Student: What is the target, and where does the binder sit?

Tutor: It is a bacterial protein containing a ribosomal RNA adenine methylase transferase N-terminal domain. The site spans several helices and an arginine-rich stretch of strand and loop. All structures and binding changes here are computed, not measured.

Student: The target sequence is: MNRFHLWICRSVLWKAALRYRLLPRLLNNVNLGSDLIEVGPGPGLTTDILRKRFSRVTALEVDPVLAQKLKQRLRTTKVRVVQGDATAMPFKDNTFSGAVALTMLHHVPSSALQDRLLTEVYRVLQPGGTFAGTDNISNWLLTLIHLNDTLVAIDPATFSQRLQAAGFVGVKVTRTGRRFYFVATRPY

The starting 91-residue minibinder is: DEKKLKKIFFKSHKKLVKILKKKGKKAIKKELKKFYDEVWSFVYDGKEPPSDDGFDFLYKQYEKDADIRPDDELEDLAFDVNLDVVFYISM

The predicted pose of the binder on its target:
Amino acid sequence: MNRFHLWICRSVLWKAALRYRLLPRLLNNVNLGSDLIEVGPGPGLTTDILRKRFSRVTALEVDPVLAQKLKQRLRTTKVRVVQGDATAMPFKDNTFSGAVALTMLHHVPSSALQDRLLTEVYRVLQPGGTFAGTDNISNWLLTLIHLNDTLVAIDPATFSQRLQAAGFVGVKVTRTGRRFYFVATRPY
Amino acid sequence: DEKKLKKIFFKSHKKLVKILKKKGKKAIKKELKKFYDEVWSFVYDGKEPPSDDGFDFLYKQYEKDADIRPDDELEDLAFDVNLDVVFYISM
């Protein structure tokens, strides 16, 4: 089987899932303001949708190859692609009005580093800023896809407490199907 | 081509949602098998699955998800099983 064809099939269906299911569900009833950070854009499928909806999008990607490819692809857009570590973000305190993380938290290699990422999102958000995201709940397919890859699954039952420990308020974690969605606010 | 896969996918999704709403969670097996075979043929250049083992495994996982899925999530259930088929076959 050709791995390039597999990647294309998955990317097309995943982009449709983002456009018609995940992003509408995540972004409806949430005010992310005008200066958005996307944590872990990967190949930028979500970034392609977000940049049409928000006037300023900063995409933070740890992988230097992915970051460079995304930067080159988006060079004629207003998207700012930054290579950097989400557990130690290269931004000042109180920079962004909103933050999103879609299906990337489980790739952070430990629960402790996941919590550092939450603290860094809190730090770079303005007071009153909103953090929203989604990730997969552990399931048979997620396990199969990641047999040779990093998977530190997030337990939605405890994720509210982890967000609160990072300083967030107004925390809502909702389970739907094999995913969960979260919204949290940095207090004023 | 990507347009063909999207068409196969959303055609199946629409049919599965109708069956789920009118006949229930256990009534989709035939339609899901048709979709599985269409996706297999798309991925493997017109070939048929070598056996029913892959589909039987996937359908067993669907039954477990369906048993715990609320009745107001039937569209999500249909979408998830359509994705499972594509991802499982393409592994």

Is Asp76→Ser with Ser90→Trp an upgrade?

Tutor: No, a predicted downgrade. In the binder's fourth helix, Asp76 forms salt bridges with target Arg21 and Arg25, while Ser90 touches Leu6 and hydrogen-bonds to Arg10. The variant cannot be placed reliably, so lost charge pairing and excess bulk are only possible explanations.

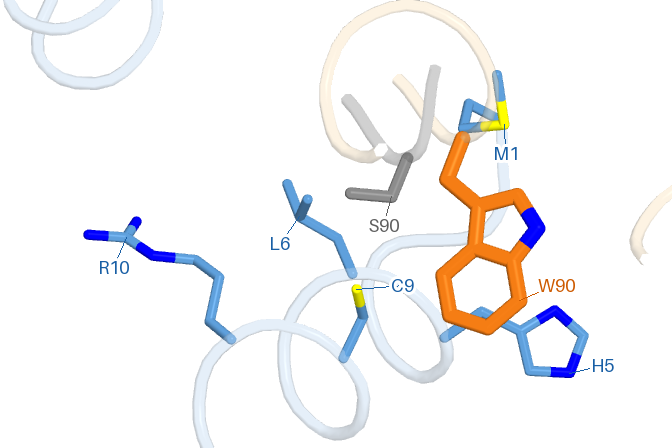
Ser90→Trp near target Leu6, Cys9 and Arg10, with the old side chain gray, the new one orange and target residues blue. The close-ups each come from a single predicted structure, whose polar contacts are dashed; only those that persist from model to model count as bonds in the text.

Student: Does Lys6→Val make this a weaker binder?

Tutor: No, a far stronger one in the prediction, and it becomes the running best. In the first helix, Lys6 only grazes target Val12, whereas valine rests against both Val12 and Leu13. A compact nonpolar side chain probably suits this greasy patch better. Binder Asp45 also gains a hydrogen bond to the backbone of target Met1.

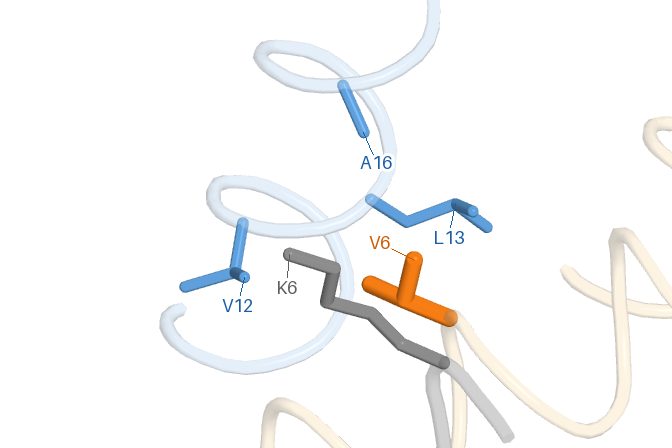
Lys6→Val beside target Val12, Leu13 and Ala16.

Student: What do Val6→Ile and Arg69→Asp do to affinity?

Tutor: They lower predicted affinity sharply. Isoleucine keeps target Val12 but loses Leu13. In the binder's loop, position 69 leaves target Gly177, and Glu73 loses its hydrogen bond to that residue's backbone. Either disturbance could be responsible.

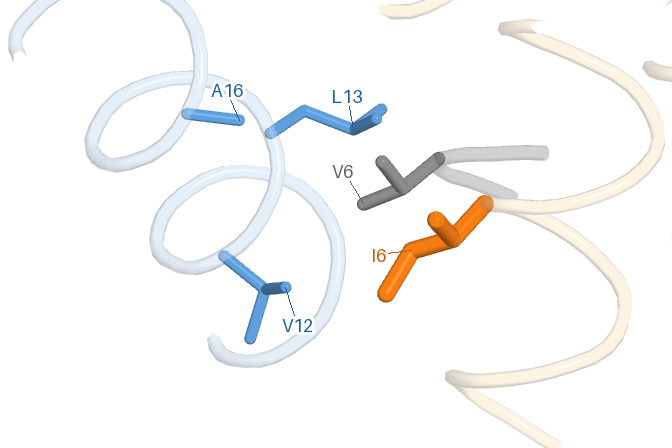
Val6→Ile beside target Val12, Leu13 and Ala16.

Student: Consider Leu77→Glu with Phe87→Tyr. Does that raise, lower or preserve binding?

Tutor: It lowers modelled binding. Both sit in the fourth helix, where position 77 makes no lasting target contact either way and both rings at 87 lie against target Arg10. Binder Glu73 loses its bond to target Gly177 and Asp84 leaves Trp140, but other contacts form, so the cause is unclear.

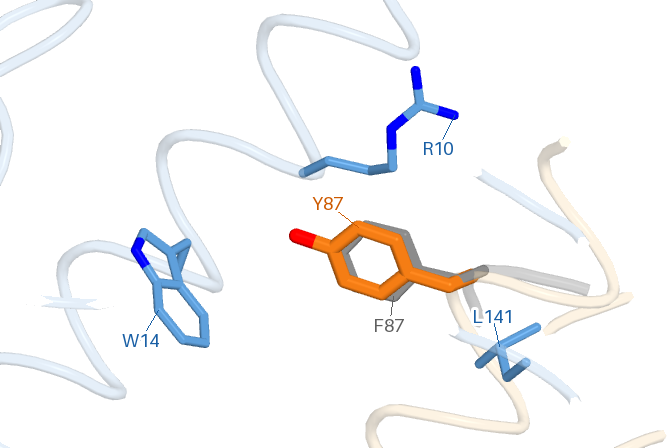
Phe87→Tyr among target Arg10, Trp14 and Leu141.

Student: For Leu83→Phe with Ser90→Met, which direction does binding move?

Tutor: Downward: predicted binding deteriorates. These fourth-helix swaps add packing, Phe83 against target Trp14 and Met90 against Cys9. But methionine lacks serine's hydroxyl and loses a hydrogen bond to target Arg10, and two more hydrogen bonds disappear elsewhere. The extra packing apparently fails to compensate.

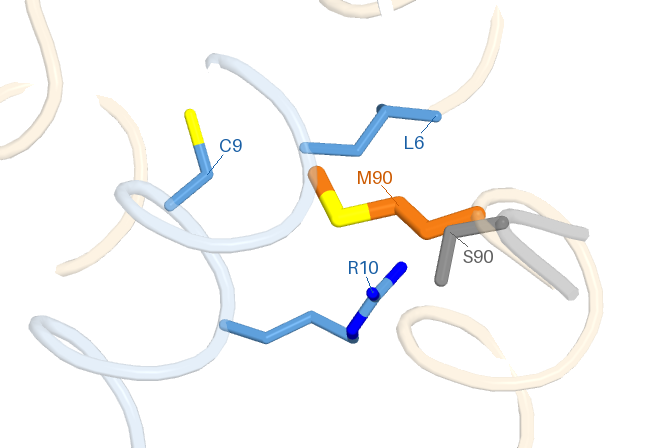
Ser90→Met beside target Leu6, Cys9 and Arg10.

Student: What happens to affinity when Glu2→Pro and Phe87→Tyr are introduced?

Tutor: Computed affinity rises, and both join Val6 in the running best. Pro2 keeps target Cys9 and Val12 while giving up Ile8, and proline often fits well at the start of a helix, as here. Tyr87 keeps target Arg10 and also reaches Leu141. Tyrosine featured in a losing pair too, so neither swap can take sole credit.

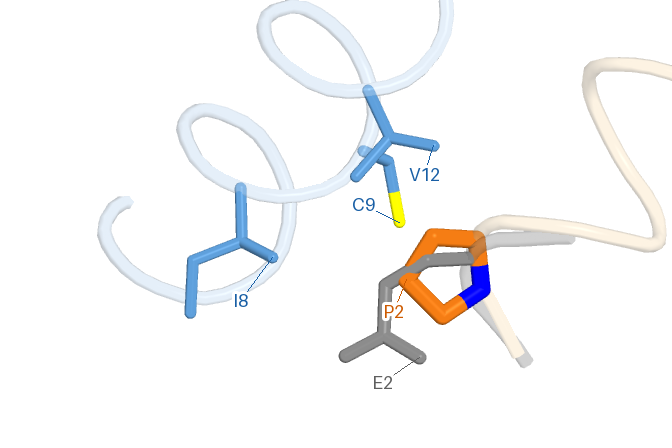
Glu2→Pro near target Ile8, Cys9 and Val12.

Student: Is Pro2→Ile with Arg69→Asn an upgrade?

Tutor: No, a large predicted downgrade. Ile2 trades target Cys9 for Ile8, and binder Val6 loses both Val12 and Leu13. Asn69 gains a hydrogen bond to the backbone of target Gly177, but the loosened first helix may outweigh that.

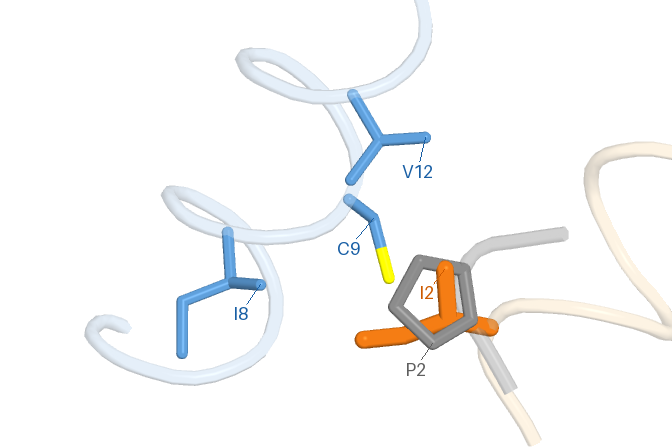
Pro2→Ile near target Ile8, Cys9 and Val12.

Student: Does Phe57→Ser weaken the binder?

Tutor: No, predicted binding is about unchanged, and the running best keeps Phe57. This third-helix ring leans on target Trp140. Serine does not, and binder Tyr88 loses that contact too, suggesting that both are dispensable.

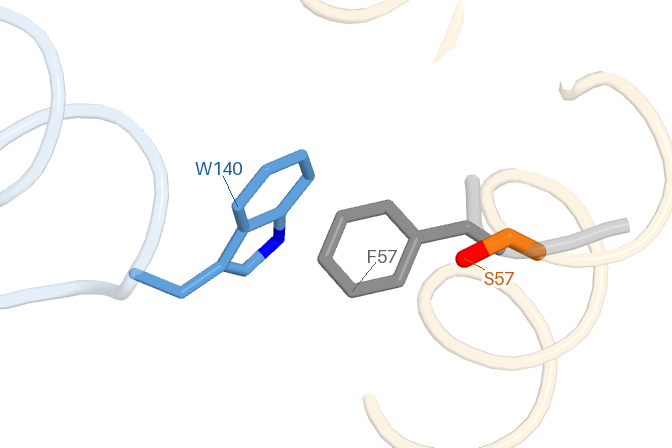
Phe57→Ser beside target Trp140.

Student: What do Phe10→Val and Asp84→Lys do to affinity?

Tutor: They lower expected affinity greatly. First-helix Phe10 covers target Ala16, while fourth-helix Asp84 touches Trp140 and pairs with Arg178. No trustworthy arrangement emerges for the variant. Valine may be too short, and lysine may repel the arginine.

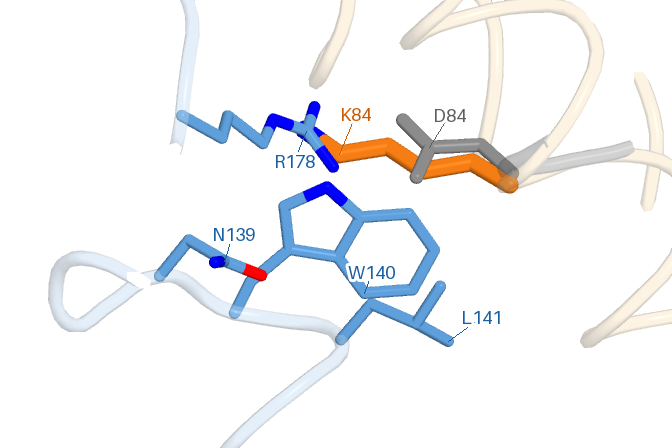
Asp84→Lys, laid onto the earlier design's pose, near target Trp140, Leu141 and Arg178.

Student: Consider Asp80→Glu with Val86→Met. Is binding raised, lowered or preserved?

Tutor: Lowered substantially, by prediction. In the fourth helix, the longer acid switches its salt bridge from target Arg179 to Arg178, while Met86 meets Leu13 as valine did. Binder Phe42, Val43 and Asp45 all lose hold of target Met1, so the longer side chains may shift how the binder sits.

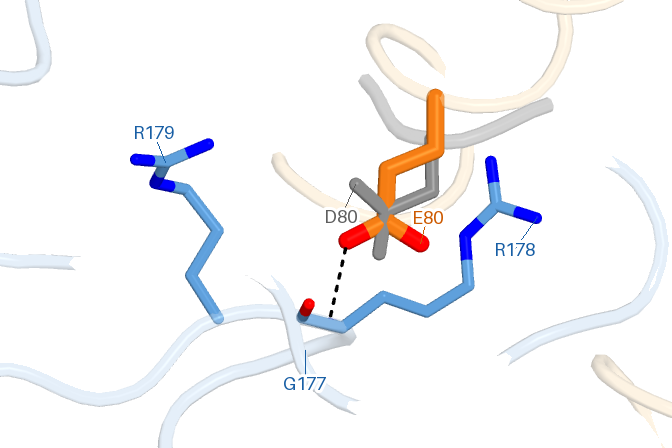
Asp80→Glu beside target Gly177, Arg178 and Arg179.

Student: For Val6→Ile alone, which way does binding go?

Tutor: Downward: modelled binding deteriorates. Isoleucine retains target Val12 and Leu13 and even adds Ala16, so lost contacts do not explain it. Perhaps the fit is too tight. The drop was larger alongside Arg69→Asp, though that was on an earlier running best.

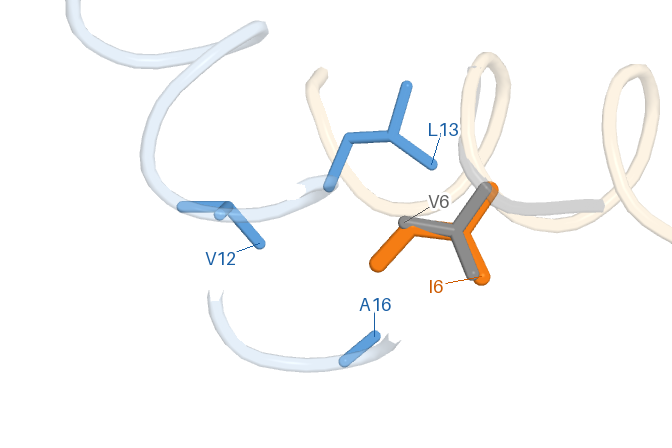
Val6→Ile with target Val12, Leu13 and Ala16.

Student: What happens to affinity with Phe79→Leu and Asp84→Met?

Tutor: Predicted affinity falls steeply. From the fourth helix, Phe79 spreads across target Ala17, Arg21, Leu22 and Arg179, and Asp84 pairs with Arg178. The variant's placement is uncertain, but leucine offers less surface and methionine cannot form a salt bridge, so either could hurt.

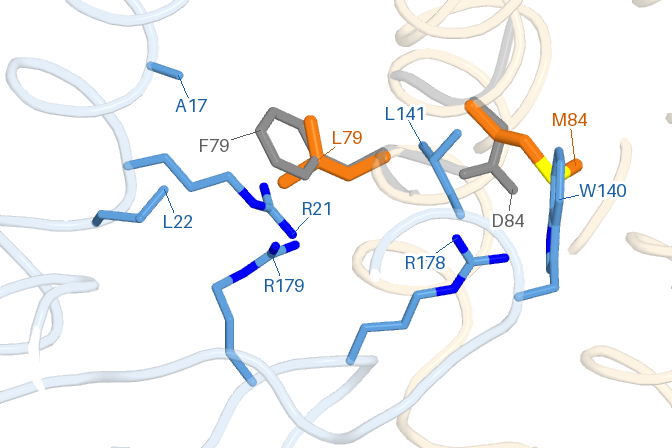
Asp84→Met and Phe79→Leu, laid onto the earlier design's pose, near target Ala17, Arg21, Trp140 and Arg178.

Student: Is Val6→Leu an upgrade?

Tutor: No, a predicted downgrade. Leucine still touches target Val12 and Leu13, while binder Phe79 loses Leu22. With isoleucine also trailing valine, this spot seems to favor small size as well as nonpolar character.

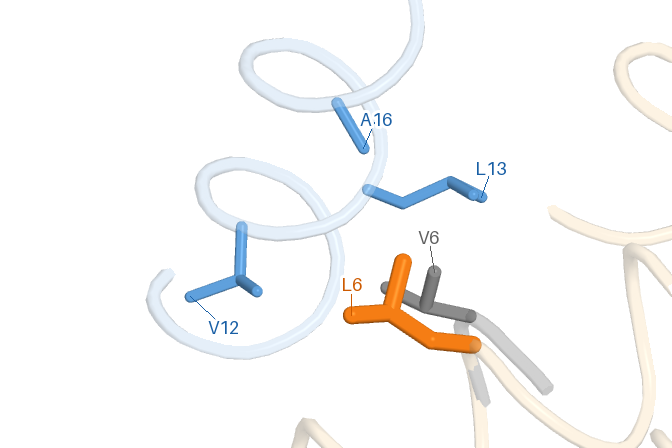
Val6→Leu beside target Val12, Leu13 and Ala16.

Student: Do Glu73→Gln and Glu75→Asp make a weaker binder?

Tutor: No, a stronger one as modelled, and both enter the running best. In the loop, Gln73 keeps target Thr176 and Gly177 and adds a hydrogen bond to the backbone of Arg175, plausibly because an amide can donate as well as accept. In the fourth helix, Glu75 only brushed target Arg21, whereas Asp75 makes a salt bridge and a backbone hydrogen bond with it. Either swap or both may contribute.

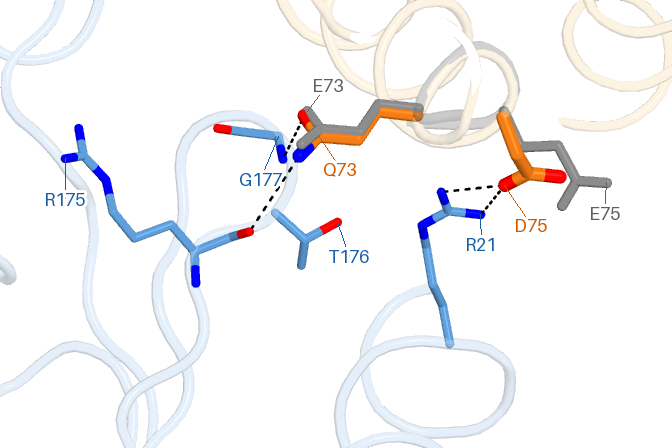
Glu73→Gln and Glu75→Asp near target Arg21, Arg175, Thr176 and Gly177.

Student: What do Asp1→Pro and Phe10→Asp do to affinity?

Tutor: They lower computed affinity drastically. Asp1, at the binder's tip, has no stable target contact, while Phe10 covers target Ala16. The variant has no dependable placement, but putting a charge against that nonpolar patch is the likelier problem.

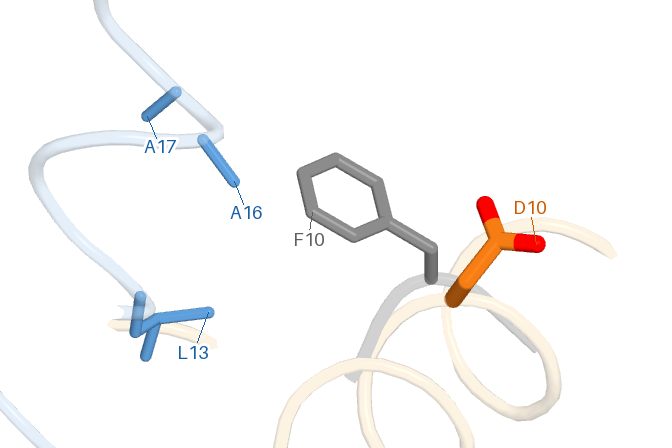
Phe10→Asp near target Leu13, Ala16 and Ala17.

Student: Consider Phe9→Leu. Does it raise, lower or preserve binding?

Tutor: It lowers predicted binding. Both side chains reach target Leu13 from the first helix, but binder Ser90 loses Leu6 and Asp75 loses its backbone hydrogen bond to Arg21. The larger ring may help seat the rest of the interface.

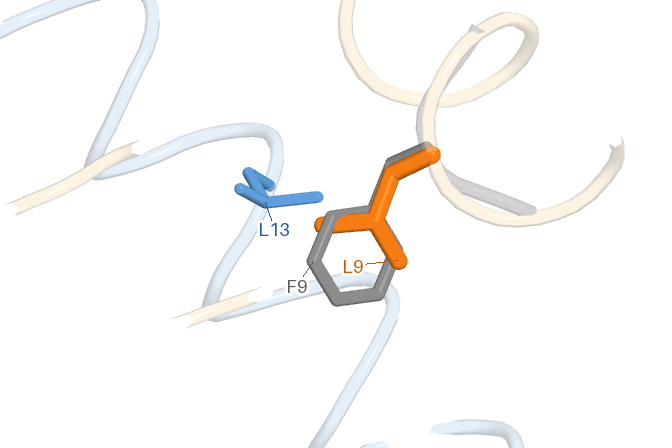
Phe9→Leu beside target Leu13.

Student: For Phe42→Arg, what is the direction of any change?

Tutor: Downward: expected binding deteriorates. In the second helix, Phe42 lies against target Met1 and Cys9, whereas arginine merely skims Met1. Binder Phe10 also loses target Ala16, and Tyr87 loses Leu141. A flexible, charged side chain seems a poor match for these sulfur-containing neighbors.

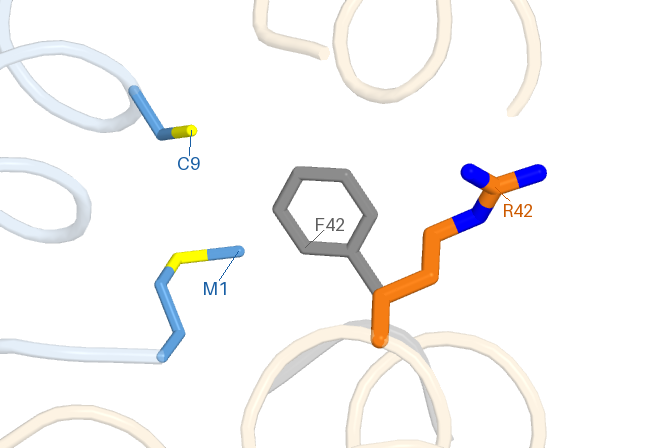
Phe42→Arg near target Met1 and Cys9.

Student: What happens to affinity when Asp75→Glu and Ser90→Met are introduced?

Tutor: Predicted affinity falls. Glu75 loses the salt bridge to target Arg21, and Met90 loses the side-chain hydrogen bond to Arg10, though both keep their backbone bonds. This echoes earlier variants at both positions without separating their effects.

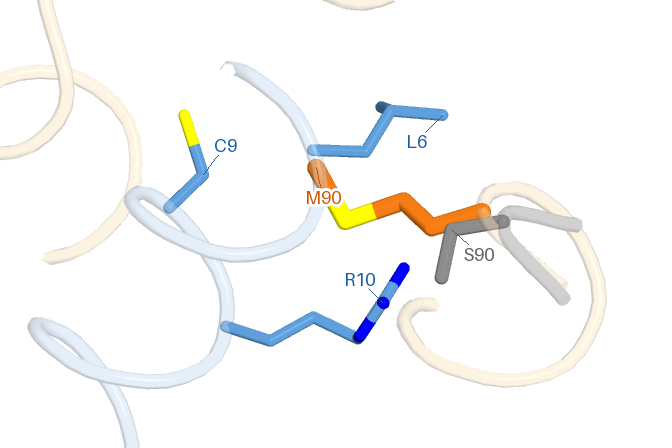
Ser90→Met with target Leu6, Cys9 and Arg10.

Student: Which design ranks best overall?

Tutor: The one carrying Glu2→Pro, Lys6→Val, Glu73→Gln, Glu75→Asp and Phe87→Tyr. It is predicted to bind far better than the start, with a confidently modelled interface.

Its sequence is: DPKKLVKIFFKSHKKLVKILKKKGKKAIKKELKKFYDEVWSFVYDGKEPPSDDGFDFLYKQYEKDADIRPDDQLDDLAFDVNLDVVYYISM

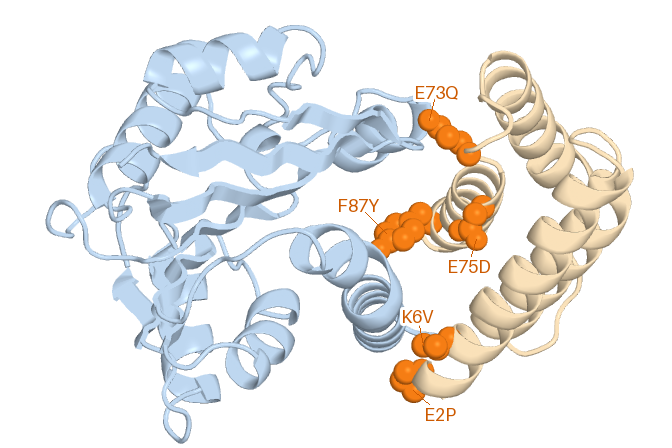
The whole final complex, with the target pale blue, the binder pale orange and side chains that differ from the start as orange spheres.

Student: So what does this target want from a binder?

Tutor: The predictions favor closely fitted nonpolar side chains over target Met1, Cys9, Val12, Leu13 and Ala16. Single swaps give the clearest evidence: valine at binder position 6, and phenylalanine at 9 and 42. Paired swaps also support Pro2 and Phe10 there, and more tentatively Tyr87 against target Arg10 and Leu141.

Around the target's arginines, they favor short acids at binder positions 75, 76, 80 and 84, facing Arg21, Arg25, Arg178 and Arg179. Binder Gln73 supplies hydrogen bonds to the target backbone, and Ser90 offers a small hydroxyl to Arg10. These preferences all rest on paired swaps, so they are less certain. The ring at binder position 57 appears optional.

The predictions argue against charges on the nonpolar patch, extra bulk at 6 or 90, and removing or lengthening those acids. Even a conservative swap that adds a contact can lower predicted binding, so size deserves as much care as chemistry.